Designing a nanobody against a Veillonella CoA-binding protein

This site poses a problem of mixed chemistry. On the CoA-binding domain-containing protein from Veillonella, nonpolar side chains lie among charged ones and exposed backbone, so a binder has to cover greasy surface without stranding polar groups. The binding verdicts here rest on computed assessments of predicted structures, with nothing measured.

Target, possibly one domain of the protein: MTPKEALTKKVWAVLGATGRKEKFGYKIYACLRDHGYTVYPVNPNVNEIDGATCYASLHDLPEVPEVVDFVVPEAVGLQALDDCKALGISVVWLQPGADKPAVVAKGKELGLEVIQDCVLVQI

Starting nanobody: EVQLVESGGGLVQPGRSLTLSCAASGFTVSDANFGWYRQAPGKQRELVAAIAGDGAMYADSVKGRFTISRDNAKNSIYLQMNSLRPEDTALYYCAANERGKRKRYWGQGTQVTVSS

Here is the predicted structure of the unmutated complex.
């Protein structure tokens, strides 16, 4: 699946979203939200972002996202791939820095569609 | 008319450095997010670096060797490439996305060849 094809999907989650506007987790969340996507921020250390509920895990989301955008360290990304498989989420978008070789390899082993690109450039 | 024009490519020996430039016209670089992409023969185009606001992100394969930067006065984006390796050989493209406009622009690319 290409970045362009993934951006046709309407329901997203951003793993590693934050309220700190200088961080990429905020910039990616805000960019998707402001371009009309349904986007759920996920971060166990954050309660809300710009007035919207931030969820502690992918399991807590009110609907299954079509794409999960990863802005997290390797260890968190590896765990989240298991969550994606278990929840039936088939597309994972790894931002630069979240695309360590082990994360990419595990996503492919699980049969997920793995994208390595930046939403801020591609949208 | 929006244009992105890359320059600075060439033939260099392994371990050397190059600076790529991406000159933008038709929009202000401070209003856009940018990425440097590369495509080696027989491979898919891949992102090597992105810049948004004051922050930069790098592909793992180039982190610590490549630096993306923006010069608002020259309306240009740069890629400093240090410690070049033969596997960095590729056609390098600049891409821009104007914030809030859903418009993405590509340059024509500049060739970087790293070989003995």
């Amino acid at each position: 699946m290409t970045p362009k094809e993934a951006l046709t999907k309407k329901v997203w989650a951003v793993l590693g979203a934050t309220g700190r506007k200088e961080k990429f987790g905020y910039k990616i969340y805000a960019c998707l939200r402001d371009h009309g996507y349904t986007v759920y921020p996920v971060n166990p250390n954050v309660n809300e972002i710009d007035g919207a509920t931030c969820y502690a895990s992918l399991h807590d989301l009110p609907e299954v996202p079509e794409v999960v955008d990863f802005v997290v360290p390797e260890a968190v990304g590896l765990q989240a791939l298991d969550d994606c498989k278990a929840l039936g989420i088939s597309v994972v978008w790894l931002q630069p820095g979240a695309d360590k070789p082990a994360v990419v390899a595990k996503g492919k082993e699980l049969g997920l569609e793995v994208i390595q690109d930046c939403v801020l450039v591609q949208i | 008319e929006v244009q992105l024009v890359e320059s600075g490519g060439g033939l260099v020996q392994p371990g050397r450095s190059l600076t790529l430039s991406c000159a933008a016209s038709g929009f202000t670089v401070s209003d856009a997010n940018f990425g440097w992409y590369r495509q080696a023969p027989g491979k898919q185009r891949e992102l090597v670096a992105a810049i948004a606001g004051d922050g930069a992100m790098y592909a793992d394969s180039v982190k610590g060797r490549f630096t993306i930067s923006r010069d608002n006065a020259k309306n240009s984006i740069y890629l400093q490439m240090n410690s070049l390796r033969p596997e960095d050989t590729a056609l390098y493209y600049c891409a821009a996305n104007e914030r809030g406009k859903r418009k993405r622009y590509w340059g024509q690319g500049t060739q970087v060849t790293v070989s003995s």

Numbering runs sequentially along each chain, not by an antibody scheme. Substituted residues always belong to the binder, and the partners they contact belong to the target. The starting nanobody, the first current lead, uses its three binding loops (CDR1, CDR2 and CDR3) and part of its framework.

Problem: What does A52->Y/N97->L/R104->Q do? In CDR2, A52 rests on target F24 and hydrogen-bonds to K27 through its backbone. In CDR3, N97 bonds to the backbone of V121 and I123, and R104 bonds to Q122.

Solution: Predicted binding is greatly reduced, and no reliable pose emerges. Lost hydrogen bonds or crowding by tyrosine could be responsible, but the effects cannot be separated.

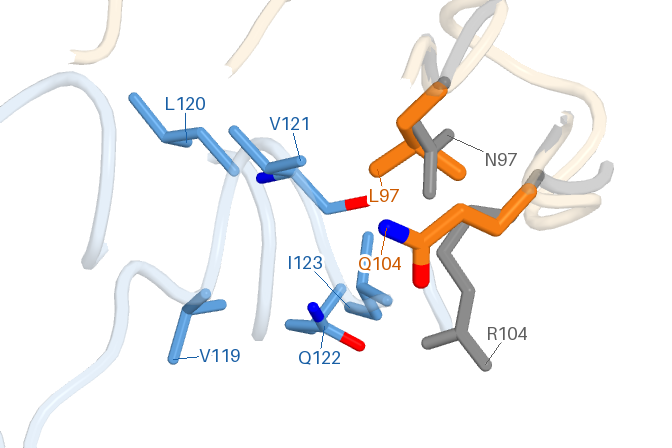
N97->L/R104->Q is overlaid on the earlier pose near target V119 to I123, with old side chains gray, new ones orange and target residues blue. The close-ups each come from a single predicted structure, whose polar contacts are dashed; the text follows the consensus of the predictions, so the two can differ.

Problem: G55 in CDR2 only grazes target F24 and K27, while N97 and R104 bond to the target's last three residues. How does G55->F/N97->S/R104->S fare?

Solution: Predicted binding is improved, and this becomes the current lead. F55 lies against F24 and K27, S97 rests on V121, and S104 makes little contact. The ring plausibly buries enough nonpolar surface to offset the lost hydrogen bonds, though this design alone cannot assign credit.

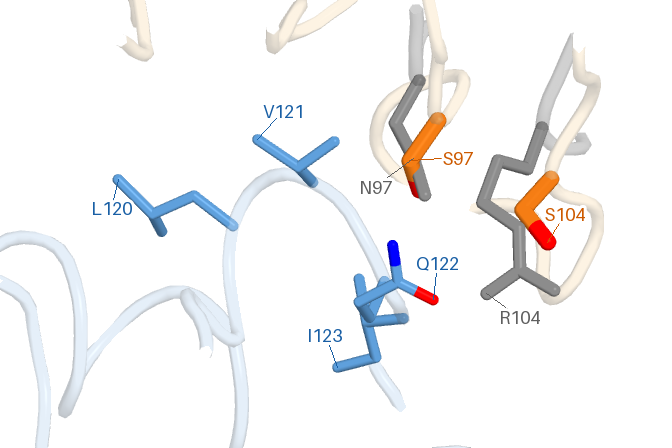
N97->S/R104->S appears beside target L120 to I123.

Problem: F55 now covers target F24 and K27. What follows from F55->W?

Solution: Predicted binding is reduced. Tryptophan keeps both partners, while binder M57 loses contact with C118. The larger ring may fit less comfortably.

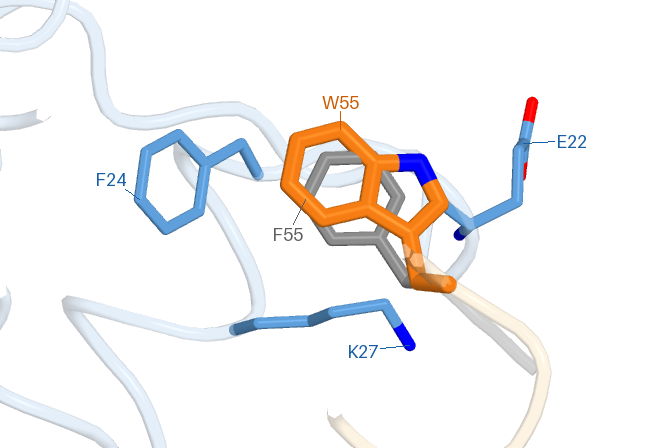
F55->W is shown with target E22, F24 and K27.

Problem: M57 in CDR2 touches target F24, P96 and C118, and A96 in CDR3 skims V121. What is the effect of M57->L/A96->T?

Solution: The pair improves predicted binding and is carried forward. L57 retains F24 and P96, T96 remains peripheral, and binder S97 gains hydrogen bonds to K4 and the backbone of V121 and Q122. Either substitution might help settle CDR3 against the target.

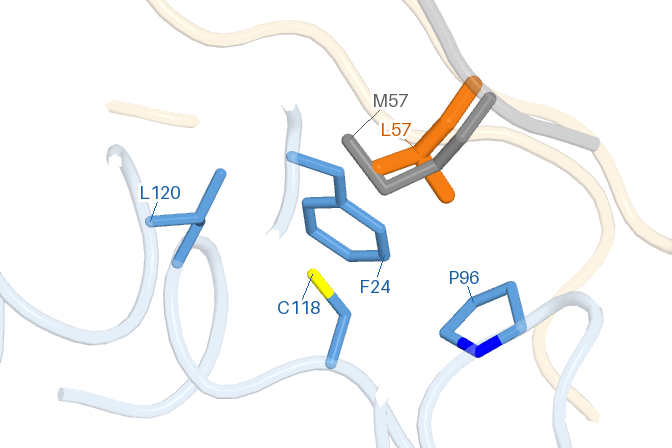
M57->L sits among target F24, P96, C118 and L120.

Problem: R102 in CDR3 has only glancing contact with target K4. Does R102->G matter?

Solution: Predicted binding is essentially unchanged, so the current lead keeps arginine. The G102 backbone bonds to K4, and the long side chain seems to contribute little.

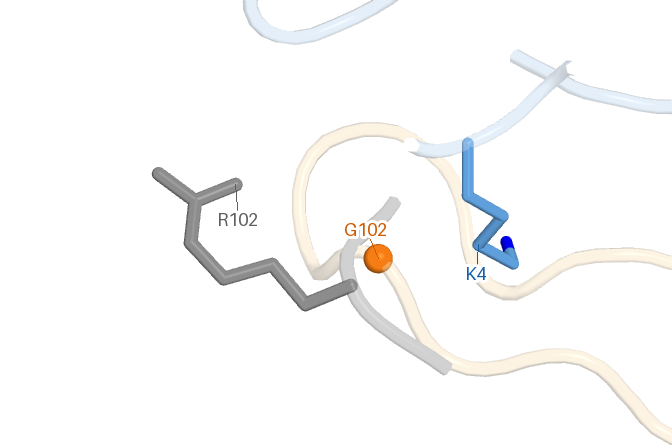
R102->G is drawn with target K4.

Problem: F34 in CDR1 grazes target V121, F55 covers F24 and K27, and K101 in CDR3 has no consistent partner. What happens with F34->L/F55->H/K101->T?

Solution: This design has reduced predicted binding. H55 touches K23, F24 and K27 and bonds to K27 and the E22 backbone, while binder D54 gains a salt bridge to K27. L34 and T101 add no contacts. Polar bonds may repay the loss of phenylalanine poorly, although the other substitutions could contribute.

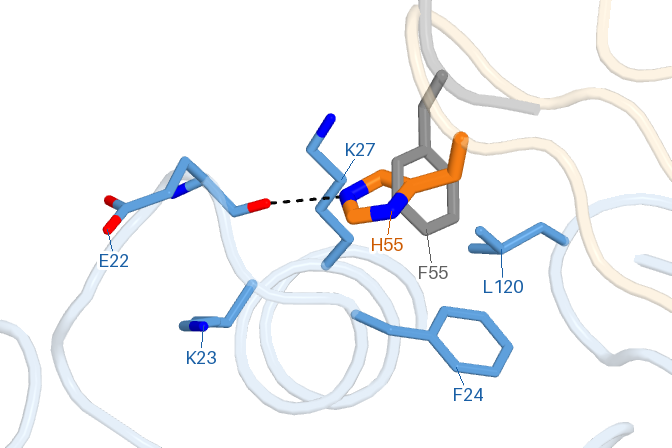
F55->H appears with target E22, K23, F24 and K27.

Problem: In CDR1, N33 rests on target L120 and bonds to its backbone, while F34 and G35 lie at the edge of V121. How does N33->Q/F34->G/G35->V compare?

Solution: Predicted binding is sharply reduced. With no dependable pose, contacts cannot explain why. Removing a ring and replacing a glycine may distort the base of the loop.

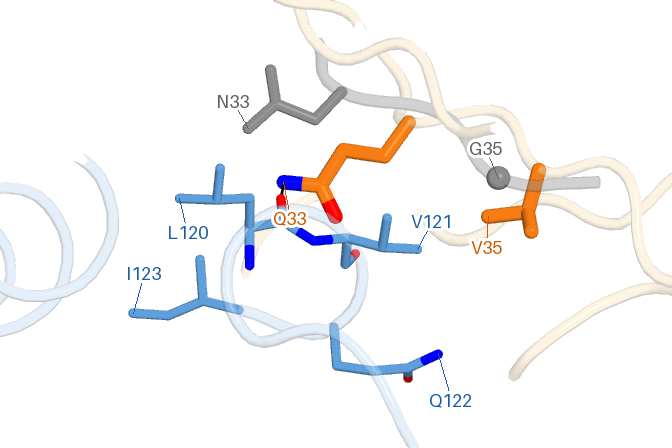
N33->Q/G35->V is shown near target L120 to I123.

Problem: S97 bonds to target K4 and the backbone of V121 and Q122. What does S97->K bring?

Solution: It reduces predicted binding. Lysine keeps the Q122 bond and reaches I123 but gives up the other two bonds. A long, positive side chain probably suits the neighborhood of K4 less well than a small hydroxyl.

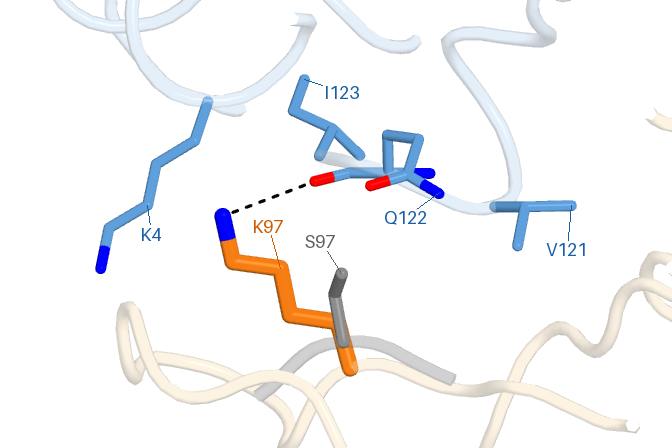
S97->K is drawn with target K4 and V121 to I123.

Problem: F55 and L57 share target F24 and touch K27 and P96 respectively, while S97 bonds to K4, V121 and Q122. What comes of F55->G/L57->M/S97->K?

Solution: A large reduction in predicted binding follows. G55 hardly reaches the target, M57 touches F24, Q95 and P96, and K97 bonds to the backbone of Q122 and I123. The drop exceeds that for S97->K alone, which implicates the CDR2 changes too.

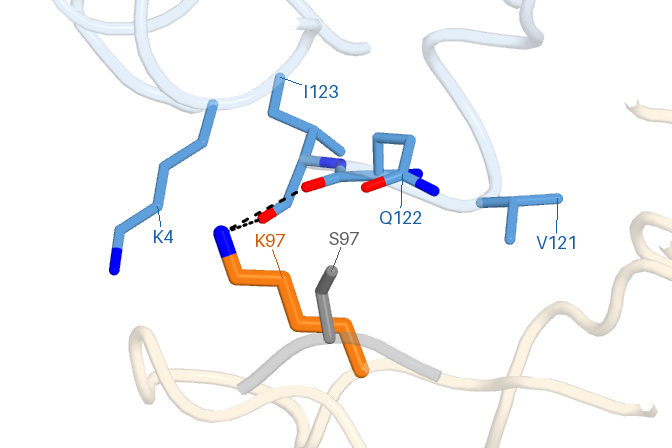
The S97->K substitution appears beside target K4, V121, Q122 and I123.

Problem: What does F55->G do by itself, replacing the ring that lies on target F24 and K27?

Solution: Predicted binding is greatly reduced. Glycine scarcely meets either residue, and binder S97 loses its bond to K4. This isolates the contribution of F55, which likely comes from covering the F24 ring and the hydrocarbon stem of K27.

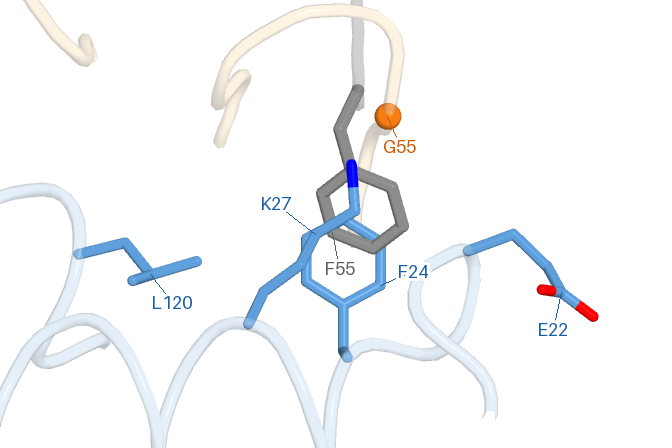
F55->G is shown with target E22, F24, K27 and L120.

Problem: A50 in CDR2 lightly contacts target V121, and R99 in CDR3 brushes H35 and I123. How does A50->K/R99->H fare?

Solution: Predicted binding is heavily reduced, with no trustworthy placement on the target. One possibility is that lysine forces bulk and charge into a tight, nonpolar spot, but R99->H cannot be excluded.

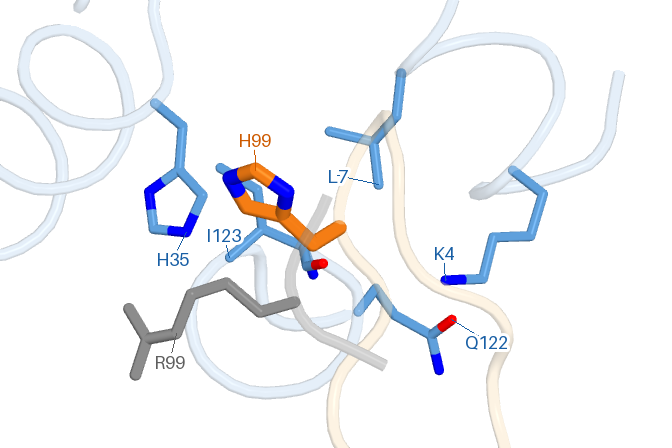
R99->H is overlaid on the earlier pose near target K4, H35 and I123.

Problem: A52 now rests on target L120, and S97 bonds to K4, V121 and Q122. What results from A52->W/S97->R?

Solution: The pair strongly reduces predicted binding and leaves the pose uncertain. Both substitutions put large side chains where small ones meet the target, so crowding is a reasonable guess.

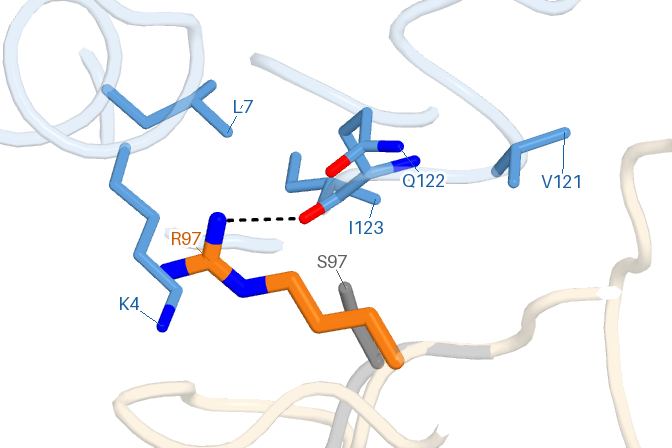
S97->R appears with target K4, L7 and V121 to I123.

Problem: F34 skims target V121, F55 covers F24 and K27, and E98 in CDR3 just reaches I123. What is expected of F34->L/F55->G/E98->I?

Solution: Predicted binding is reduced. L34 and G55 make only faint contact, I98 has no stable partner, and binder S104 gains a bond to Q122. The loss is milder than with F55->G alone, suggesting that L34 or I98 partly compensates.

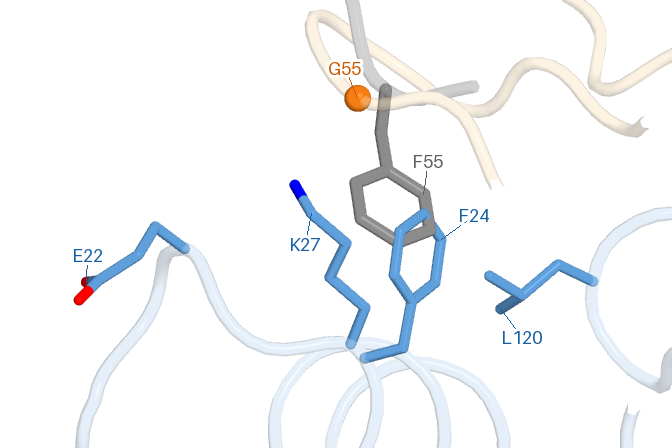
F55->G is drawn beside target E22, F24, K27 and L120.

Problem: N33 bonds to the backbone of target L120, F55 lies on F24 and K27, and K103 in CDR3 grazes K4. How does N33->S/F55->I/K103->L perform?

Solution: The result is reduced predicted binding. S33 keeps the backbone bond and adds V121, I55 keeps both partners, and L103 makes no lasting contact. Binder S97 loses its K4 bond. A branched side chain may cover F24 less well than a flat ring, though it is not tested alone.

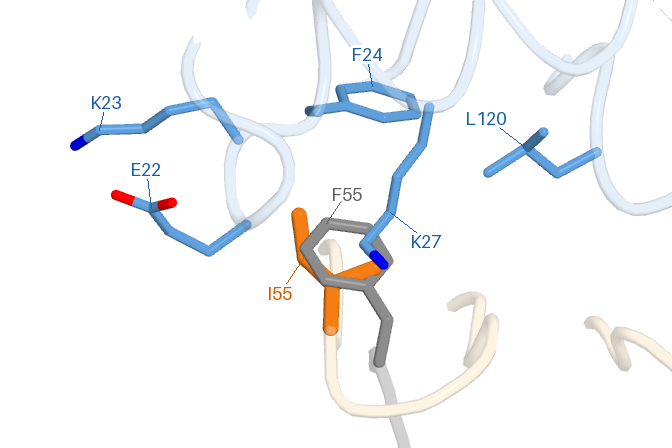
F55->I sits near target E22, K23, F24, K27 and L120.

Problem: With F55 against target F24 and K27, what does F55->K change?

Solution: Predicted binding is greatly reduced, even though lysine touches E22, F24 and K27. Its flexible chain probably replaces the ring poorly and brings positive charge near K27. Touching the same residues does not ensure suitable chemistry.

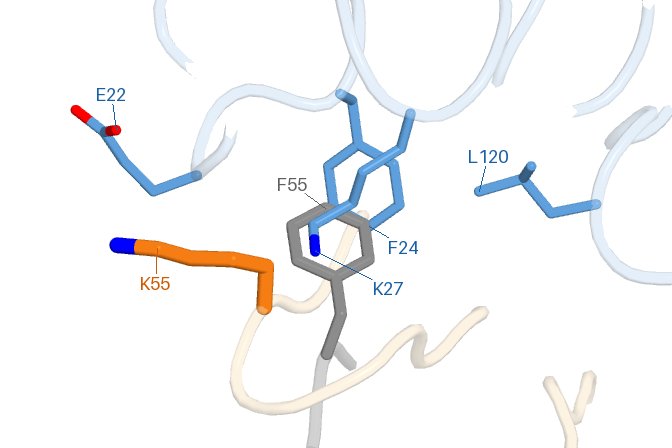
F55->K is shown with target E22, F24, K27 and L120.

Problem: G35 borders target V121, and R99 brushes H35 and I123. What happens with G35->E/R99->K?

Solution: Predicted binding is severely reduced, and no convincing pose is found. Since R99->K conserves charge, glutamate beside nonpolar V121 is the likelier cause, but neither substitution is isolated.

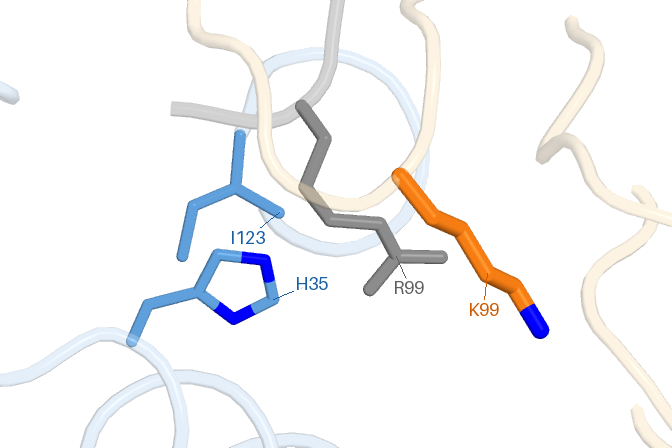
R99->K is overlaid on the earlier pose beside target H35 and I123.

Problem: F55 covers target F24 and K27, R99 skims H35 and I123, and K101 lacks a regular partner. How does F55->G/R99->Y/K101->S compare?

Solution: Here predicted binding is much reduced. The pose shifts, with Y99 lying on H35 and I123 and bonding to the H35 backbone, and the S101 backbone bonding to K4. These gains apparently cannot offset the missing ring and the lost bond between binder S97 and V121.

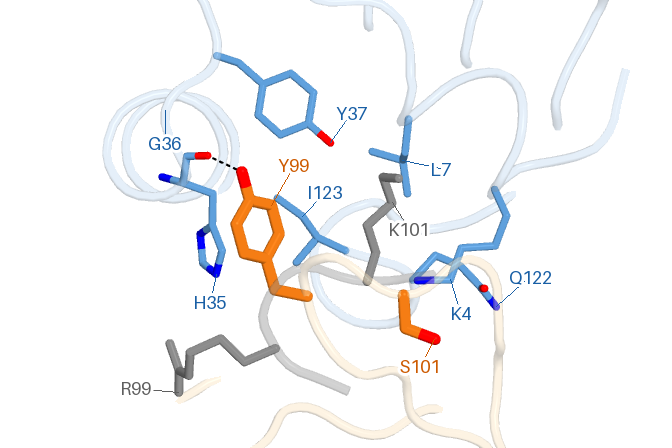
R99->Y/K101->S appears with target K4, H35, Y37 and I123.

Problem: E98 makes only marginal contact with target I123. What does E98->L do?

Solution: Predicted binding is improved, making this the current lead. L98 has no steady partner, so its own contacts do not explain the gain. Binder R99 now bonds to the D34 backbone and binder S104 to Q122, suggesting an indirect effect on how CDR3 sits.

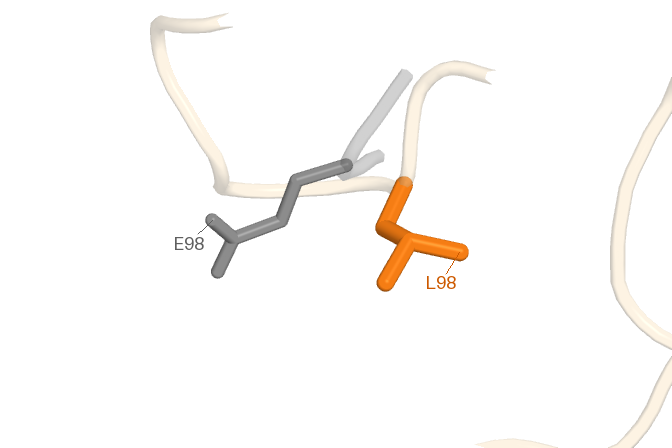
E98->L is shown with no target residue close enough to draw.

Problem: F55 now touches target F24, K27 and L120, L57 rests on F24 and P96, and S104 bonds to Q122. What follows from F55->G/L57->M/S104->R?

Solution: Restoring these starting residues greatly reduces predicted binding. G55 makes little contact, M57 keeps F24 and P96, and R104 bonds to the Q122 backbone but sits near the like charge of K4. Binder S97 loses several hydrogen bonds. Losing the ring could suffice, with repulsion perhaps adding to the cost.

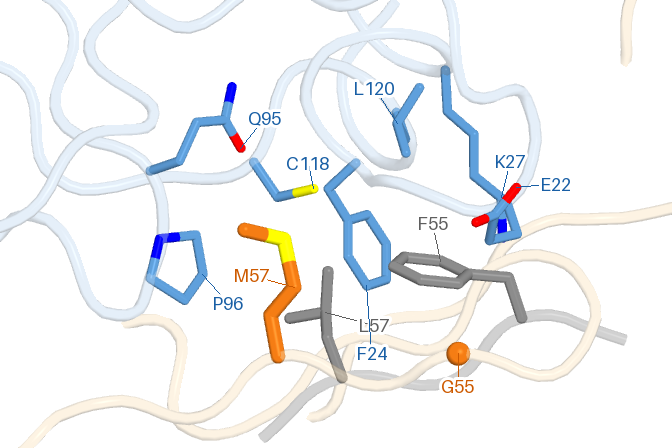
F55->G/L57->M is drawn with target F24, K27, P96 and L120.

The best design overall carries G55->F/M57->L/A96->T/N97->S/E98->L/R104->S. Its predicted binding is greatly improved over the start, and its interface is modelled with confidence.

Final nanobody: EVQLVESGGGLVQPGRSLTLSCAASGFTVSDANFGWYRQAPGKQRELVAAIAGDFALYADSVKGRFTISRDNAKNSIYLQMNSLRPEDTALYYCATSLRGKRKSYWGQGTQVTVSS

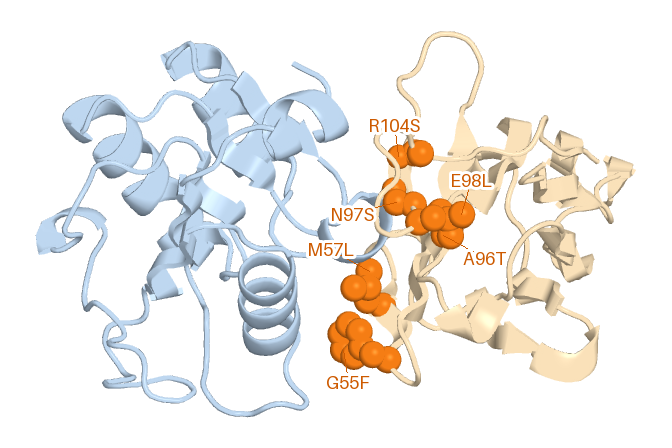
The final complex shows the target in pale blue and the binder in pale orange, with side chains that differ from the start as orange spheres.

The predictions favor a binder that covers the target's nonpolar patch with CDR2. The clearest preference is for phenylalanine at binder position 55, against target F24, K27 and L120. Leucine at 57 continues that cover toward target P96, although its benefit is not separated from that of T96. Beside this patch, compact polar residues suit the exposed backbone: binder N33 bonds to target L120, and binder S97 to V121 and Q122 as well as to K4. Binder R99 and S104 add bonds to target D34 and Q122, apparently helped by leucine in place of glutamate at 98.

The framework supplies further modelled contacts, none tested by substitution. Binder Y37 bonds to target D117 and Q122, binder L47 rests on P96 and C118, and binder D60 forms a salt bridge with target K100.

The predictions disfavor glycine, lysine or tryptophan at binder position 55, and lysine at 97. More tentatively, because these substitutions come only in combinations, they favor keeping binder positions 35, 50 and 52 small and uncharged where they face target L120 and V121.